# Mutational analysis of a minibinder against a mycobacterial DUF3263 protein

The target was a DUF3263 domain-containing protein from Mycobacteriaceae, and the sequence used may represent one domain of it. The site examined spanned several helices and adjoining loops, with a mix of aromatic, aliphatic and charged side chains.

Target sequence: MLLQERETTMHLDWYDRGILTFVLGCATGAEPSNDASLAQFGITTPRVMRRFDAVLDAVRSHQFPLDDADLTLVHQAVDYRDHMPRTG

Starting design, an 82-residue minibinder: SKLADEVKKALKTGKGLDEKVDELFDKLEALYYEEPENKELQKIEKRAYEGIKLVNNPKSSKEEKEAGKKAIEEAAIYIDEN

Structure prediction before any mutation:
Amino acid sequence: MLLQERETTMHLDWYDRGILTFVLGCATGAEPSNDASLAQFGITTPRVMRRFDAVLDAVRSHQFPLDDADLTLVHQAVDYRDHMPRTG
Amino acid sequence: SKLADEVKKALKTGKGLDEKVDELFDKLEALYYEEPENKELQKIEKRAYEGIKLVNNPKSSKEEKEAGKKAIEEAAIYIDEN
Repeated sequence: MLLQERETTMHLDWYDRGILTFVLGCATGAEPSNDASLAQFGITTPRVMRRFDAVLDAVRSHQFPLDDADLTLVHQAVDYRDHMPRTG
Repeated sequence: SKLADEVKKALKTGKGLDEKVDELFDKLEALYYEEPENKELQKIEKRAYEGIKLVNNPKSSKEEKEAGKKAIEEAAIYIDEN
């Protein structure tokens, strides 16, 4: 167990930042295709969207602060999700 | 070592792999948010993400697919031990 904790900030890792950017960038007005998701991440679109939601839920709990760039990205992702129809 | 056994079986048979991979990444994500500065976990996570990309890419060589499977199995072992 590493014990070098002094101040810990919750950061979007490169994969999560990639997930948010991918959904926001290629899905203006439409969801990513399974082919695009498989090419980019090796997973299907439903799994991409589940990770997208999980990232946003973690940030909403505000257990860890994010820097300004990541907060801006998350804000855009939340706005994107609010404009999508919900089925469940 | 329950998750590692299930992942190995799913990788070998192809049955239920999507469900086991989903469970694997959910658990890795939970550990990451608890210990975001854990460098071993960061490495395990990155290798698992790269691994599933290799496994699911039809252009991957046999050797690349096996490396991807190994990375996924190692991540499952890490979860079982932590």

Nothing was measured in the laboratory: every structure was computed, and every outcome was judged from the modelled interface. Each variant was built on the working design, the best found up to that point, and compared with it. The starting design had no reliably predicted position on the target.

## 1. D18F and N56D

Compared with the starting design, the binder carrying D18F and N56D showed a loss of predicted affinity. The mutations replaced an acid in helix 2 with an aromatic ring and added a negative charge to helix 3. Neither binder docked convincingly, so the loss could not be traced to a contact.

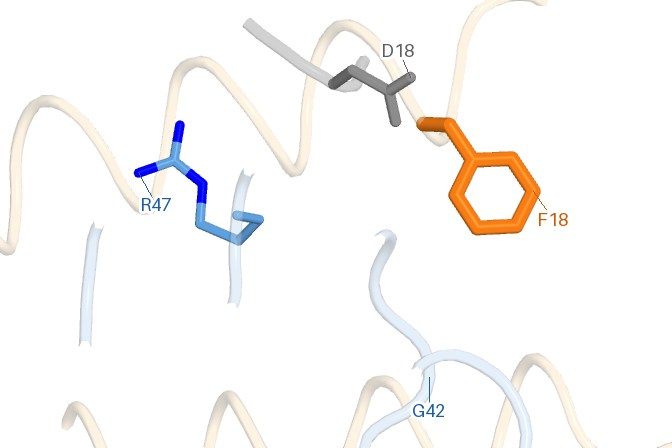
D18F near target Gly42 and Arg47, with the old side chain in gray, the new one in orange and target residues in blue. Each close-up shows one of several predicted models, with close polar atoms joined by dashes; the text counts only contacts that most of the models share.

## 2. E29Y and I52S

For modelled binding, E29Y with I52S was inconsequential. Helix 2 traded a charge for a large ring, and helix 3 traded a branched hydrophobic side chain for a small polar one. The binder's placement remained uncertain, and the starting design was retained.

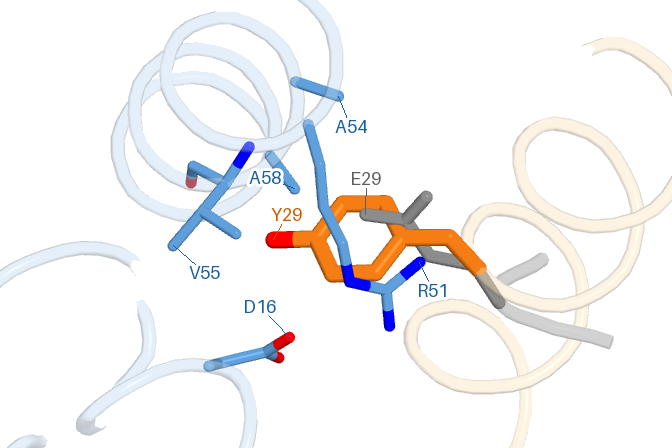
E29Y with target Asp16, Arg51, Ala54, Val55 and Ala58.

## 3. D22Q and P36E

Carrying D22Q and P36E, the binder was predicted to attach less firmly. The first neutralized an acid in helix 2, and the second put a flexible, charged residue in place of a rigid loop proline. No dependable interface was available to explain the decline.

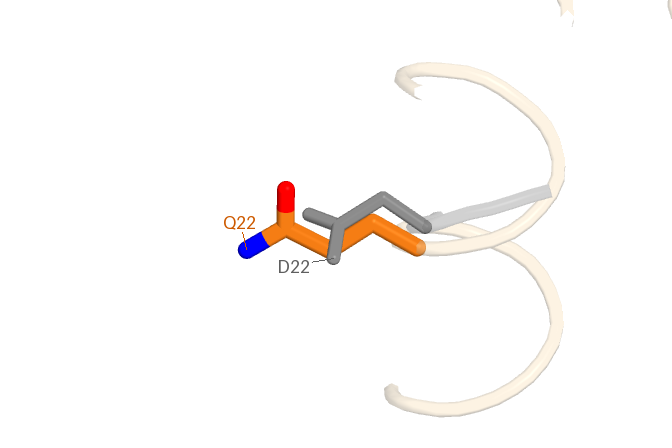
D22Q, with the old binder laid onto the new pose and no target residue close enough to be drawn.

## 4. E37N and K46L

The variant with E37N and K46L underperformed the working design in the predictions. It removed a negative charge from the loop after helix 2 and made a basic position in helix 3 hydrophobic. The binder still lacked a defined binding mode, leaving the cause unresolved.

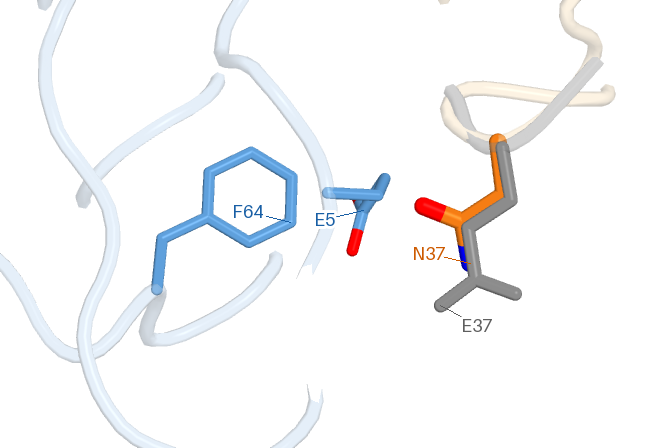
E37N near target Glu5 and Phe64, with the old binder laid onto the new pose.

## 5. Y33R and E45V

With Y33R and E45V, affinity was expected to decrease. An aromatic residue in helix 2 became basic, and an acid in helix 3 became valine, which is generally less suited to helices. Neither change could be linked to a trustworthy contact.

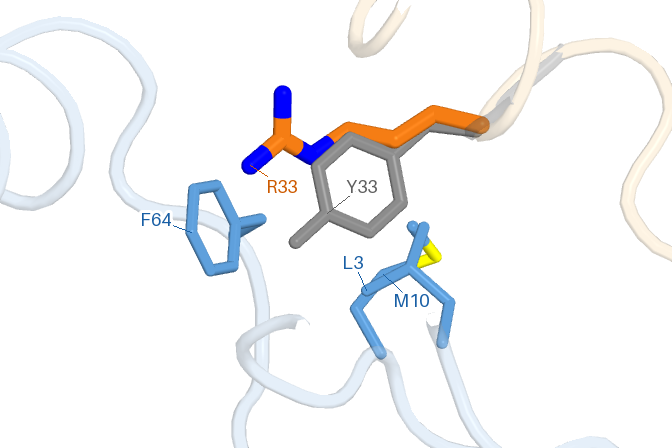
Y33R near target Leu3, Met10 and Phe64, with the old binder laid onto the new pose.

## 6. D26K and K39L

The computed affinity conferred by D26K and K39L trailed that of the working design. The pair reversed a charge in helix 2 and removed one from helix 3. Docking was again too uncertain to show which mattered.

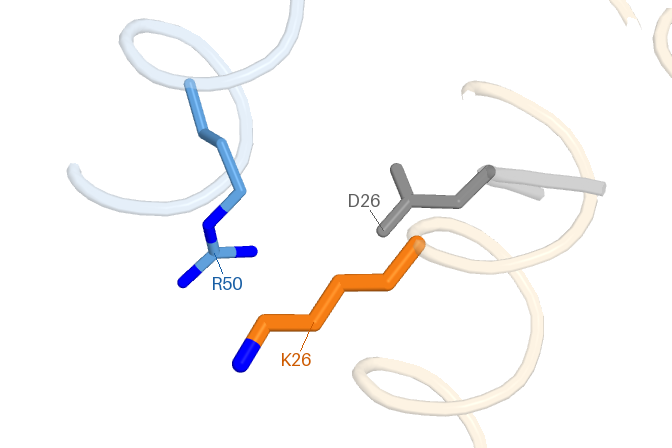
D26K beside target Arg50.

## 7. Y32L and I52T

Relative to the working design, the binder carrying Y32L and I52T lost predicted affinity. Leucine removed a ring and hydroxyl from helix 2, while threonine made position 52 in helix 3 smaller and more polar. No credible complex emerged to account for the result.

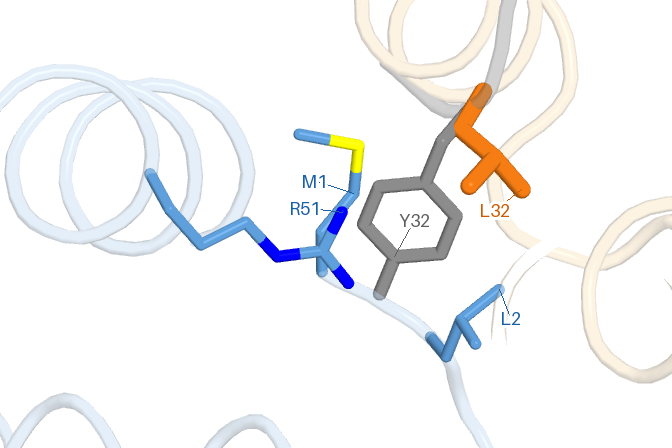
Y32L near target Met1, Leu2 and Arg51, with the old binder laid onto the new pose.

## 8. E35Q and K53R

E35Q with K53R made no appreciable difference to modelled binding. Both were conservative, converting a loop acid to its amide and keeping a positive charge in helix 3. The binder's position stayed unsettled, and the starting design remained the working design.

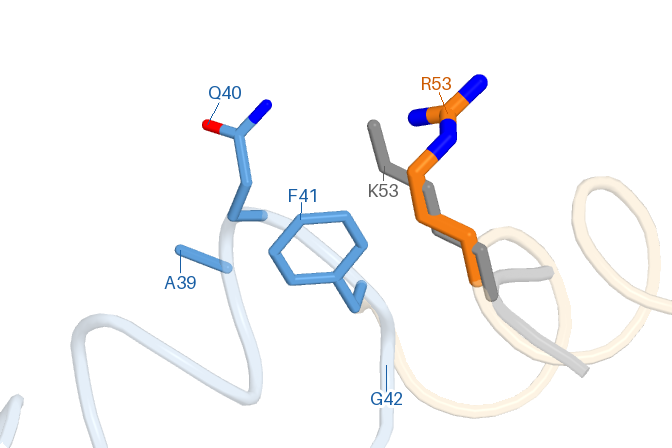
K53R with target Ala39, Gln40, Phe41 and Gly42.

## 9. Y32R and K53I

Carrying Y32R and K53I, the binder was predicted to attach more firmly, and a well-defined complex appeared. In helix 2, binder Arg32 lay against target Asp13 and formed a salt bridge with target Asp16. In helix 3, binder Ile53 rested on target Phe41.

Both matches made chemical sense: a cation faced an acidic patch, and a hydrophobic side chain faced a ring. This could explain why neither the earlier Leu32 nor Arg53 had come with a gain, although the two new contributions were not separated. The variant became the working design.

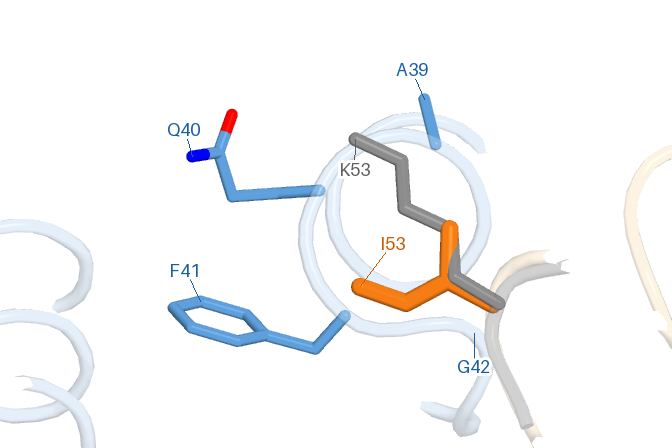
K53I with target Ala39, Gln40, Phe41 and Gly42.

## 10. E50Y and E63D

The variant with E50Y and E63D fell short of the working design in predicted binding. Neither binder Glu50 in helix 3 nor Glu63 in helix 4 had touched the target consistently. With a bulky ring at the first site and a shorter acid at the second, the docking nevertheless became unreliable, a result the earlier contacts did not explain.

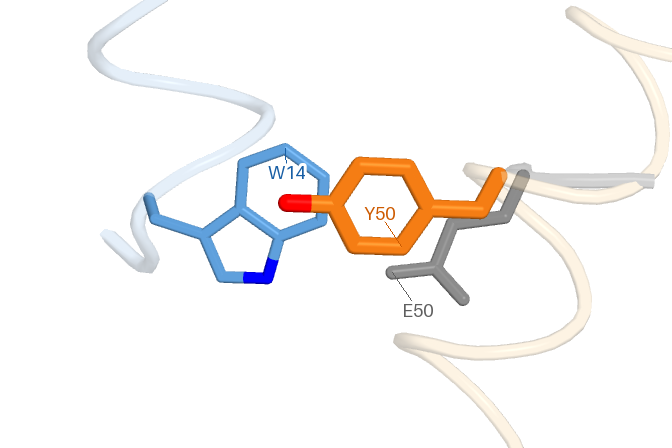
E50Y beside target Trp14.

## 11. R32E, Y49N and N56E

With R32E, Y49N and N56E, affinity was expected to fall sharply, and the defined binding mode disappeared. Binder Arg32 had paired with target Asp16, Tyr49 had lain against target Trp14 and Tyr15, and Asn56 had hydrogen-bonded to the backbone of target Gly42.

Glu32 would probably be repelled by the acidic patch, and Asn49 offered little surface to the rings. Glu56 also lacked asparagine's side-chain hydrogen-bond donor. Any of these could have contributed.

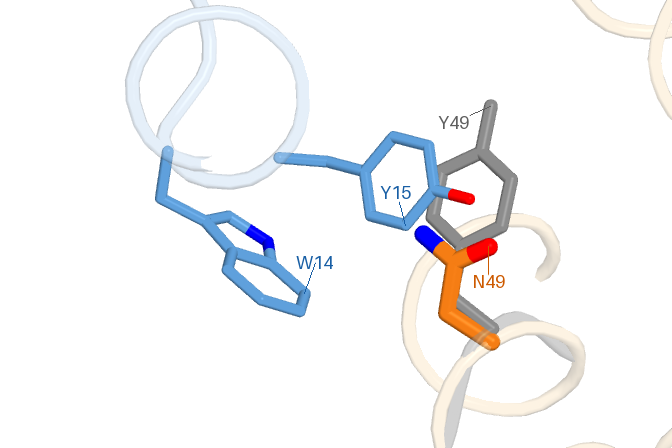
Y49N near target Trp14 and Tyr15, with the variant laid onto the earlier design's pose.

## 12. E19H and E29W

The predicted affinity conferred by E19H and E29W lay far below that of the working design. In helix 2, binder Glu19 had only grazed target Arg47, while Glu29 had sat unfavorably close to the like-charged target Asp16. Despite removing that pairing, the variant could not be placed reliably. Tryptophan may have been too bulky, though His19 was not excluded as the cause.

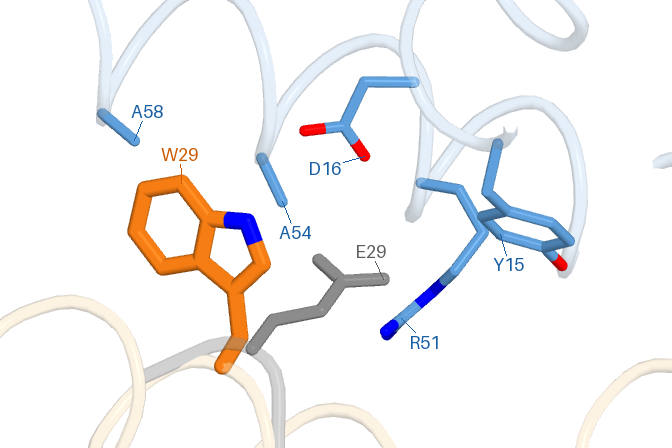
E29W near target Tyr15, Asp16, Arg51, Ala54 and Ala58, with the variant laid onto the earlier design's pose.

## 13. Y33M and Y49F

Against the working design, the binder carrying Y33M and Y49F showed a large loss of computed affinity and no longer docked convincingly. Binder Tyr33 in helix 2 had hydrogen-bonded to target Asp16 while contacting Ala58, His62 and Phe64. Methionine lacked both the hydroxyl and the ring suited to this mixed surface.

Phe49 kept a ring that could in principle meet target Trp14 and Tyr15. Tyr33 was therefore a plausible source of the loss, but the missing hydroxyl at position 49 might also have mattered.

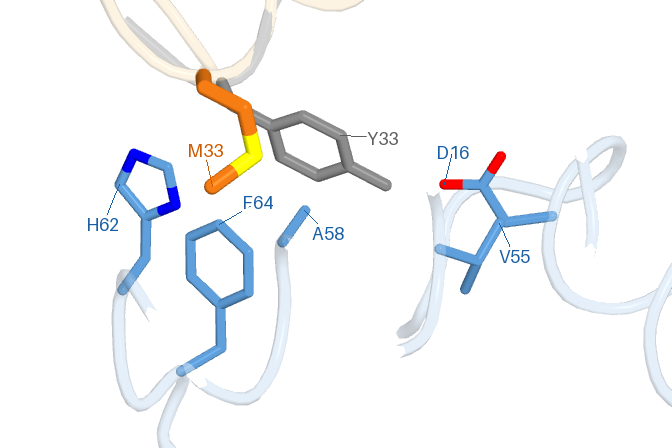
Y33M near target Asp16, Val55, Ala58, His62 and Phe64, with the variant laid onto the earlier design's pose.

## 14. E37I and K46I

For modelled binding, E37I with K46I was harmful, and the binder's placement became doubtful. Binder Glu37 in the loop had brushed target Arg6, and Lys46 in helix 3 had leaned on target Trp14. Isoleucine could reproduce neither the charge nor the reach of these residues. The result echoed variant 4, which had also removed both charges.

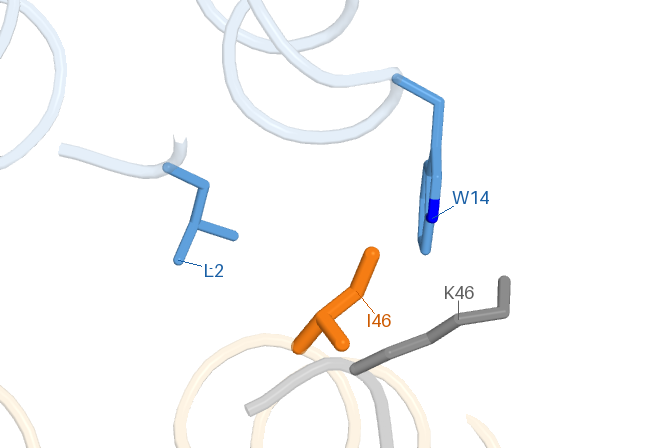
K46I with target Leu2 and Trp14.

## 15. E29L, E50P and A71G

Carrying E29L, E50P and A71G, the binder was expected to hold the target more firmly. Binder Leu29 removed the acid near target Asp16 and nestled against target Arg51, Ala54 and Ala58. A moderately sized hydrophobic residue apparently suited this surface, where the larger tyrosine and tryptophan had come with no gain. Binder Pro50 made a new contact with target Trp14, although proline usually strains a helix. Position 71 in helix 4 remained without lasting contact.

Elsewhere, binder Asp18 gained a salt bridge to target Arg47, and Phe25 gained contact with target Tyr15 and a backbone hydrogen bond to Arg51. The binder lost the links from its Asp26 to target Arg51 and its Lys46 to target Trp14, along with the hydrogen bond from its Tyr33 to target Asp16. All three mutations were carried forward, with none individually credited.

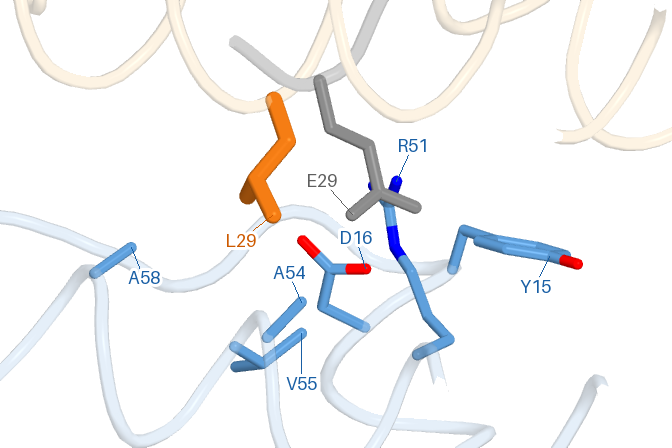
E29L with target Tyr15, Asp16, Arg51, Ala54, Val55 and Ala58.

## 16. D26M and Y49R

The variant with D26M and Y49R greatly underperformed the working design in the predictions and lost its defined binding mode. Binder Asp26 had by then formed a salt bridge with target Arg50, which methionine could not maintain. Binder Tyr49 had contacted target Asp13, Trp14, Tyr15 and Arg51 and hydrogen-bonded to the last. Arginine there might have fitted poorly or been repelled by Arg51, but its effect was not separable from the lost salt bridge.

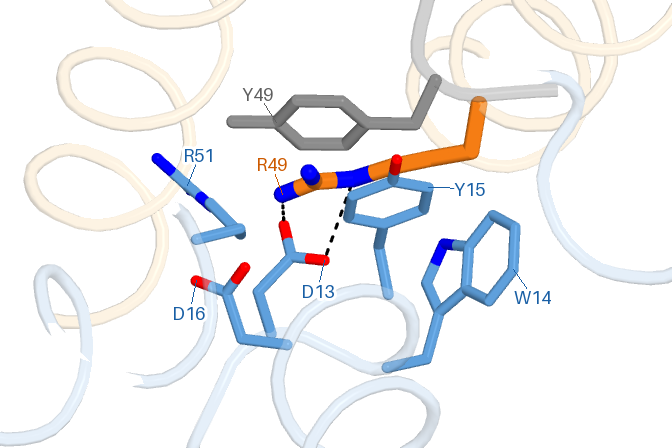
Y49R with target Asp13, Trp14, Tyr15, Asp16 and Arg51.

## 17. L31R and E34S

With L31R and E34S, predicted affinity increased greatly. Local contacts in helix 2 did not explain this: position 31 had no persistent target contact before or after, and Ser34, like Glu34, only skimmed target His62.

The neighbors changed instead. Binder Arg32 gained a hydrogen bond to the backbone of target His11, while Tyr33 gained one to the backbone of target Asp13 and a contact with Leu12. Binder Tyr33 left target His62, and Asp18 and Glu19 lost their salt bridges to target Arg47. The mutations may have let helix 2 settle better against the target's His11–Asp13 loop. Both were kept.

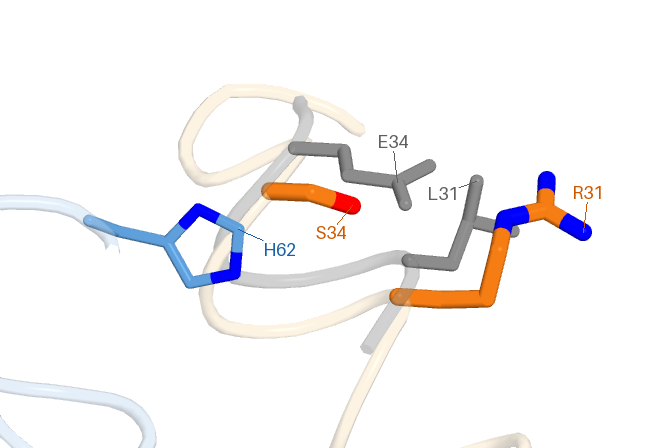
E34S and L31R, shown with target His62.

## 18. Y49K and I52Y

The computed affinity conferred by Y49K and I52Y roughly equalled that of the working design. Binder Lys49 gave up tyrosine's contacts with target Trp14 and Arg51, kept contact with Tyr15, and formed salt bridges with Asp13 and Asp16. Binder Tyr52 met target Ile43, whereas Ile52 had lain on Gly42.

In helix 2, Asp18 and Glu19 regained salt bridges to target Arg47, and Asp22 shifted from target Arg47 to Arg50. Binder Phe25 and Leu29 lost their links to target Arg51. Gains and losses appeared to cancel, showing that tyrosine was replaceable at position 49 in this combination. The working design was unchanged.

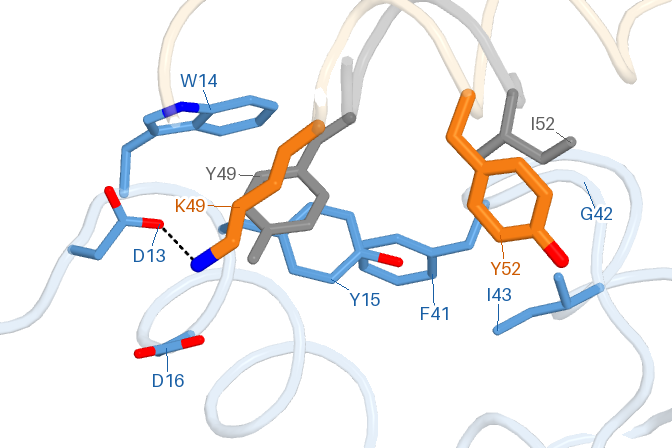
Y49K and I52Y with target Asp13, Trp14, Tyr15, Asp16, Phe41, Gly42 and Ile43.

## 19. L17M and E45S

Compared with the working design, the binder carrying L17M and E45S showed a gain in predicted affinity. Position 17 in helix 2 made no sustained target contact with either side chain. In helix 3, binder Glu45 had been close to target Asp13, and the small, neutral Ser45 touched it only lightly.

Relief of charge repulsion was a plausible reason, although it was not isolated, and valine there had accompanied a loss in the undocked starting design. Binder Asp18 also regained its salt bridge to target Arg47, while Arg32 reached target Phe64 and Ser34 settled on target His62. Both mutations were retained.

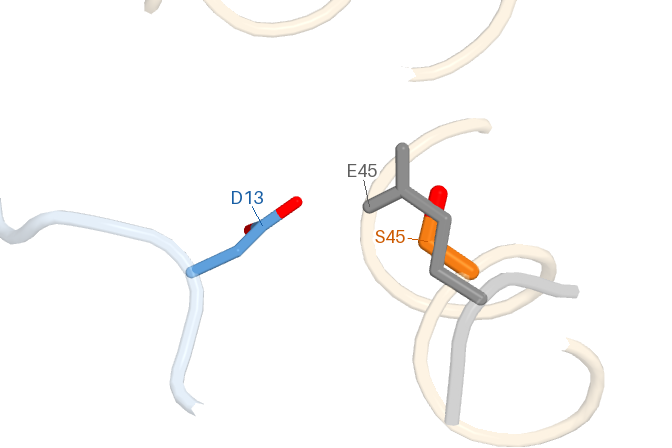
E45S beside target Asp13.

## The final design and the target's preferences

Variant 19 was the best overall, with a confidently modelled interface and predicted binding far better than that of the starting design. It carried L17M, E29L, L31R, Y32R, E34S, E45S, E50P, K53I and A71G.

Final sequence: SKLADEVKKALKTGKGMDEKVDELFDKLLARRYSEPENKELQKISKRAYPGIILVNNPKSSKEEKEAGKKGIEEAAIYIDEN

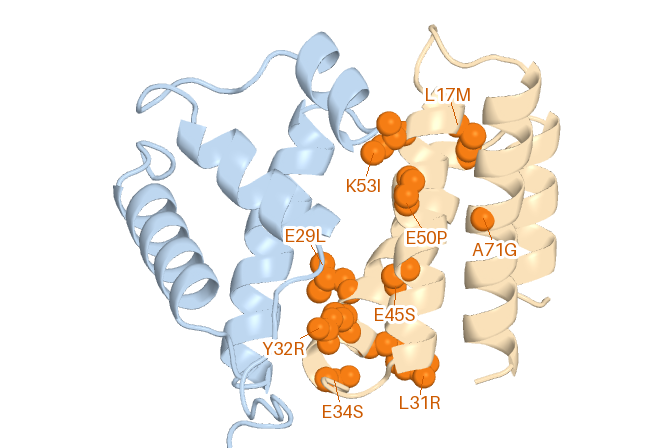
The final complex, with the target in pale blue, the binder in pale orange and side chains that differ from the start as orange spheres.

Because mutations were always made together, preferences at single positions remained inferences. On binder helix 2, the predictions favored arginine at 32, paired with target Asp13 and hydrogen-bonded to the His11 backbone. They favored tyrosine at 33, whose ring lay among target Leu12, Ala58, Val59 and Phe64 and which hydrogen-bonded to Asp16 and the Asp13 backbone. A medium-sized hydrophobic residue at 29 suited target Arg51, Ala54 and Val55, and acids at 18 and 22 complemented target Arg47. Binder Ser34 and the loop residue Pro36 extended the interface to target His62, Met10 and Phe64.

On helix 3, the predictions favored a residue at 49 able to engage the target's Asp13–Tyr15 stretch, either tyrosine or, alongside Tyr52, lysine. Binder Pro50 covered target Trp14, hydrophobic Ile53 met target Gln40 and Phe41, and Ile52 and Asn56 addressed target Gly42, the latter through a hydrogen bond to its backbone.

The predictions disfavored acids at binder positions 29, 32 and 45, near target Asp13 and Asp16. Losses also accompanied tryptophan at 29, an acid at 56, and every replacement of Asp26 or Tyr33. Overall, they favored a binder that covered the target's aromatic and small hydrophobic residues, offered positive or neutral groups to its acidic patch, and presented acids to its Arg47 and Arg50.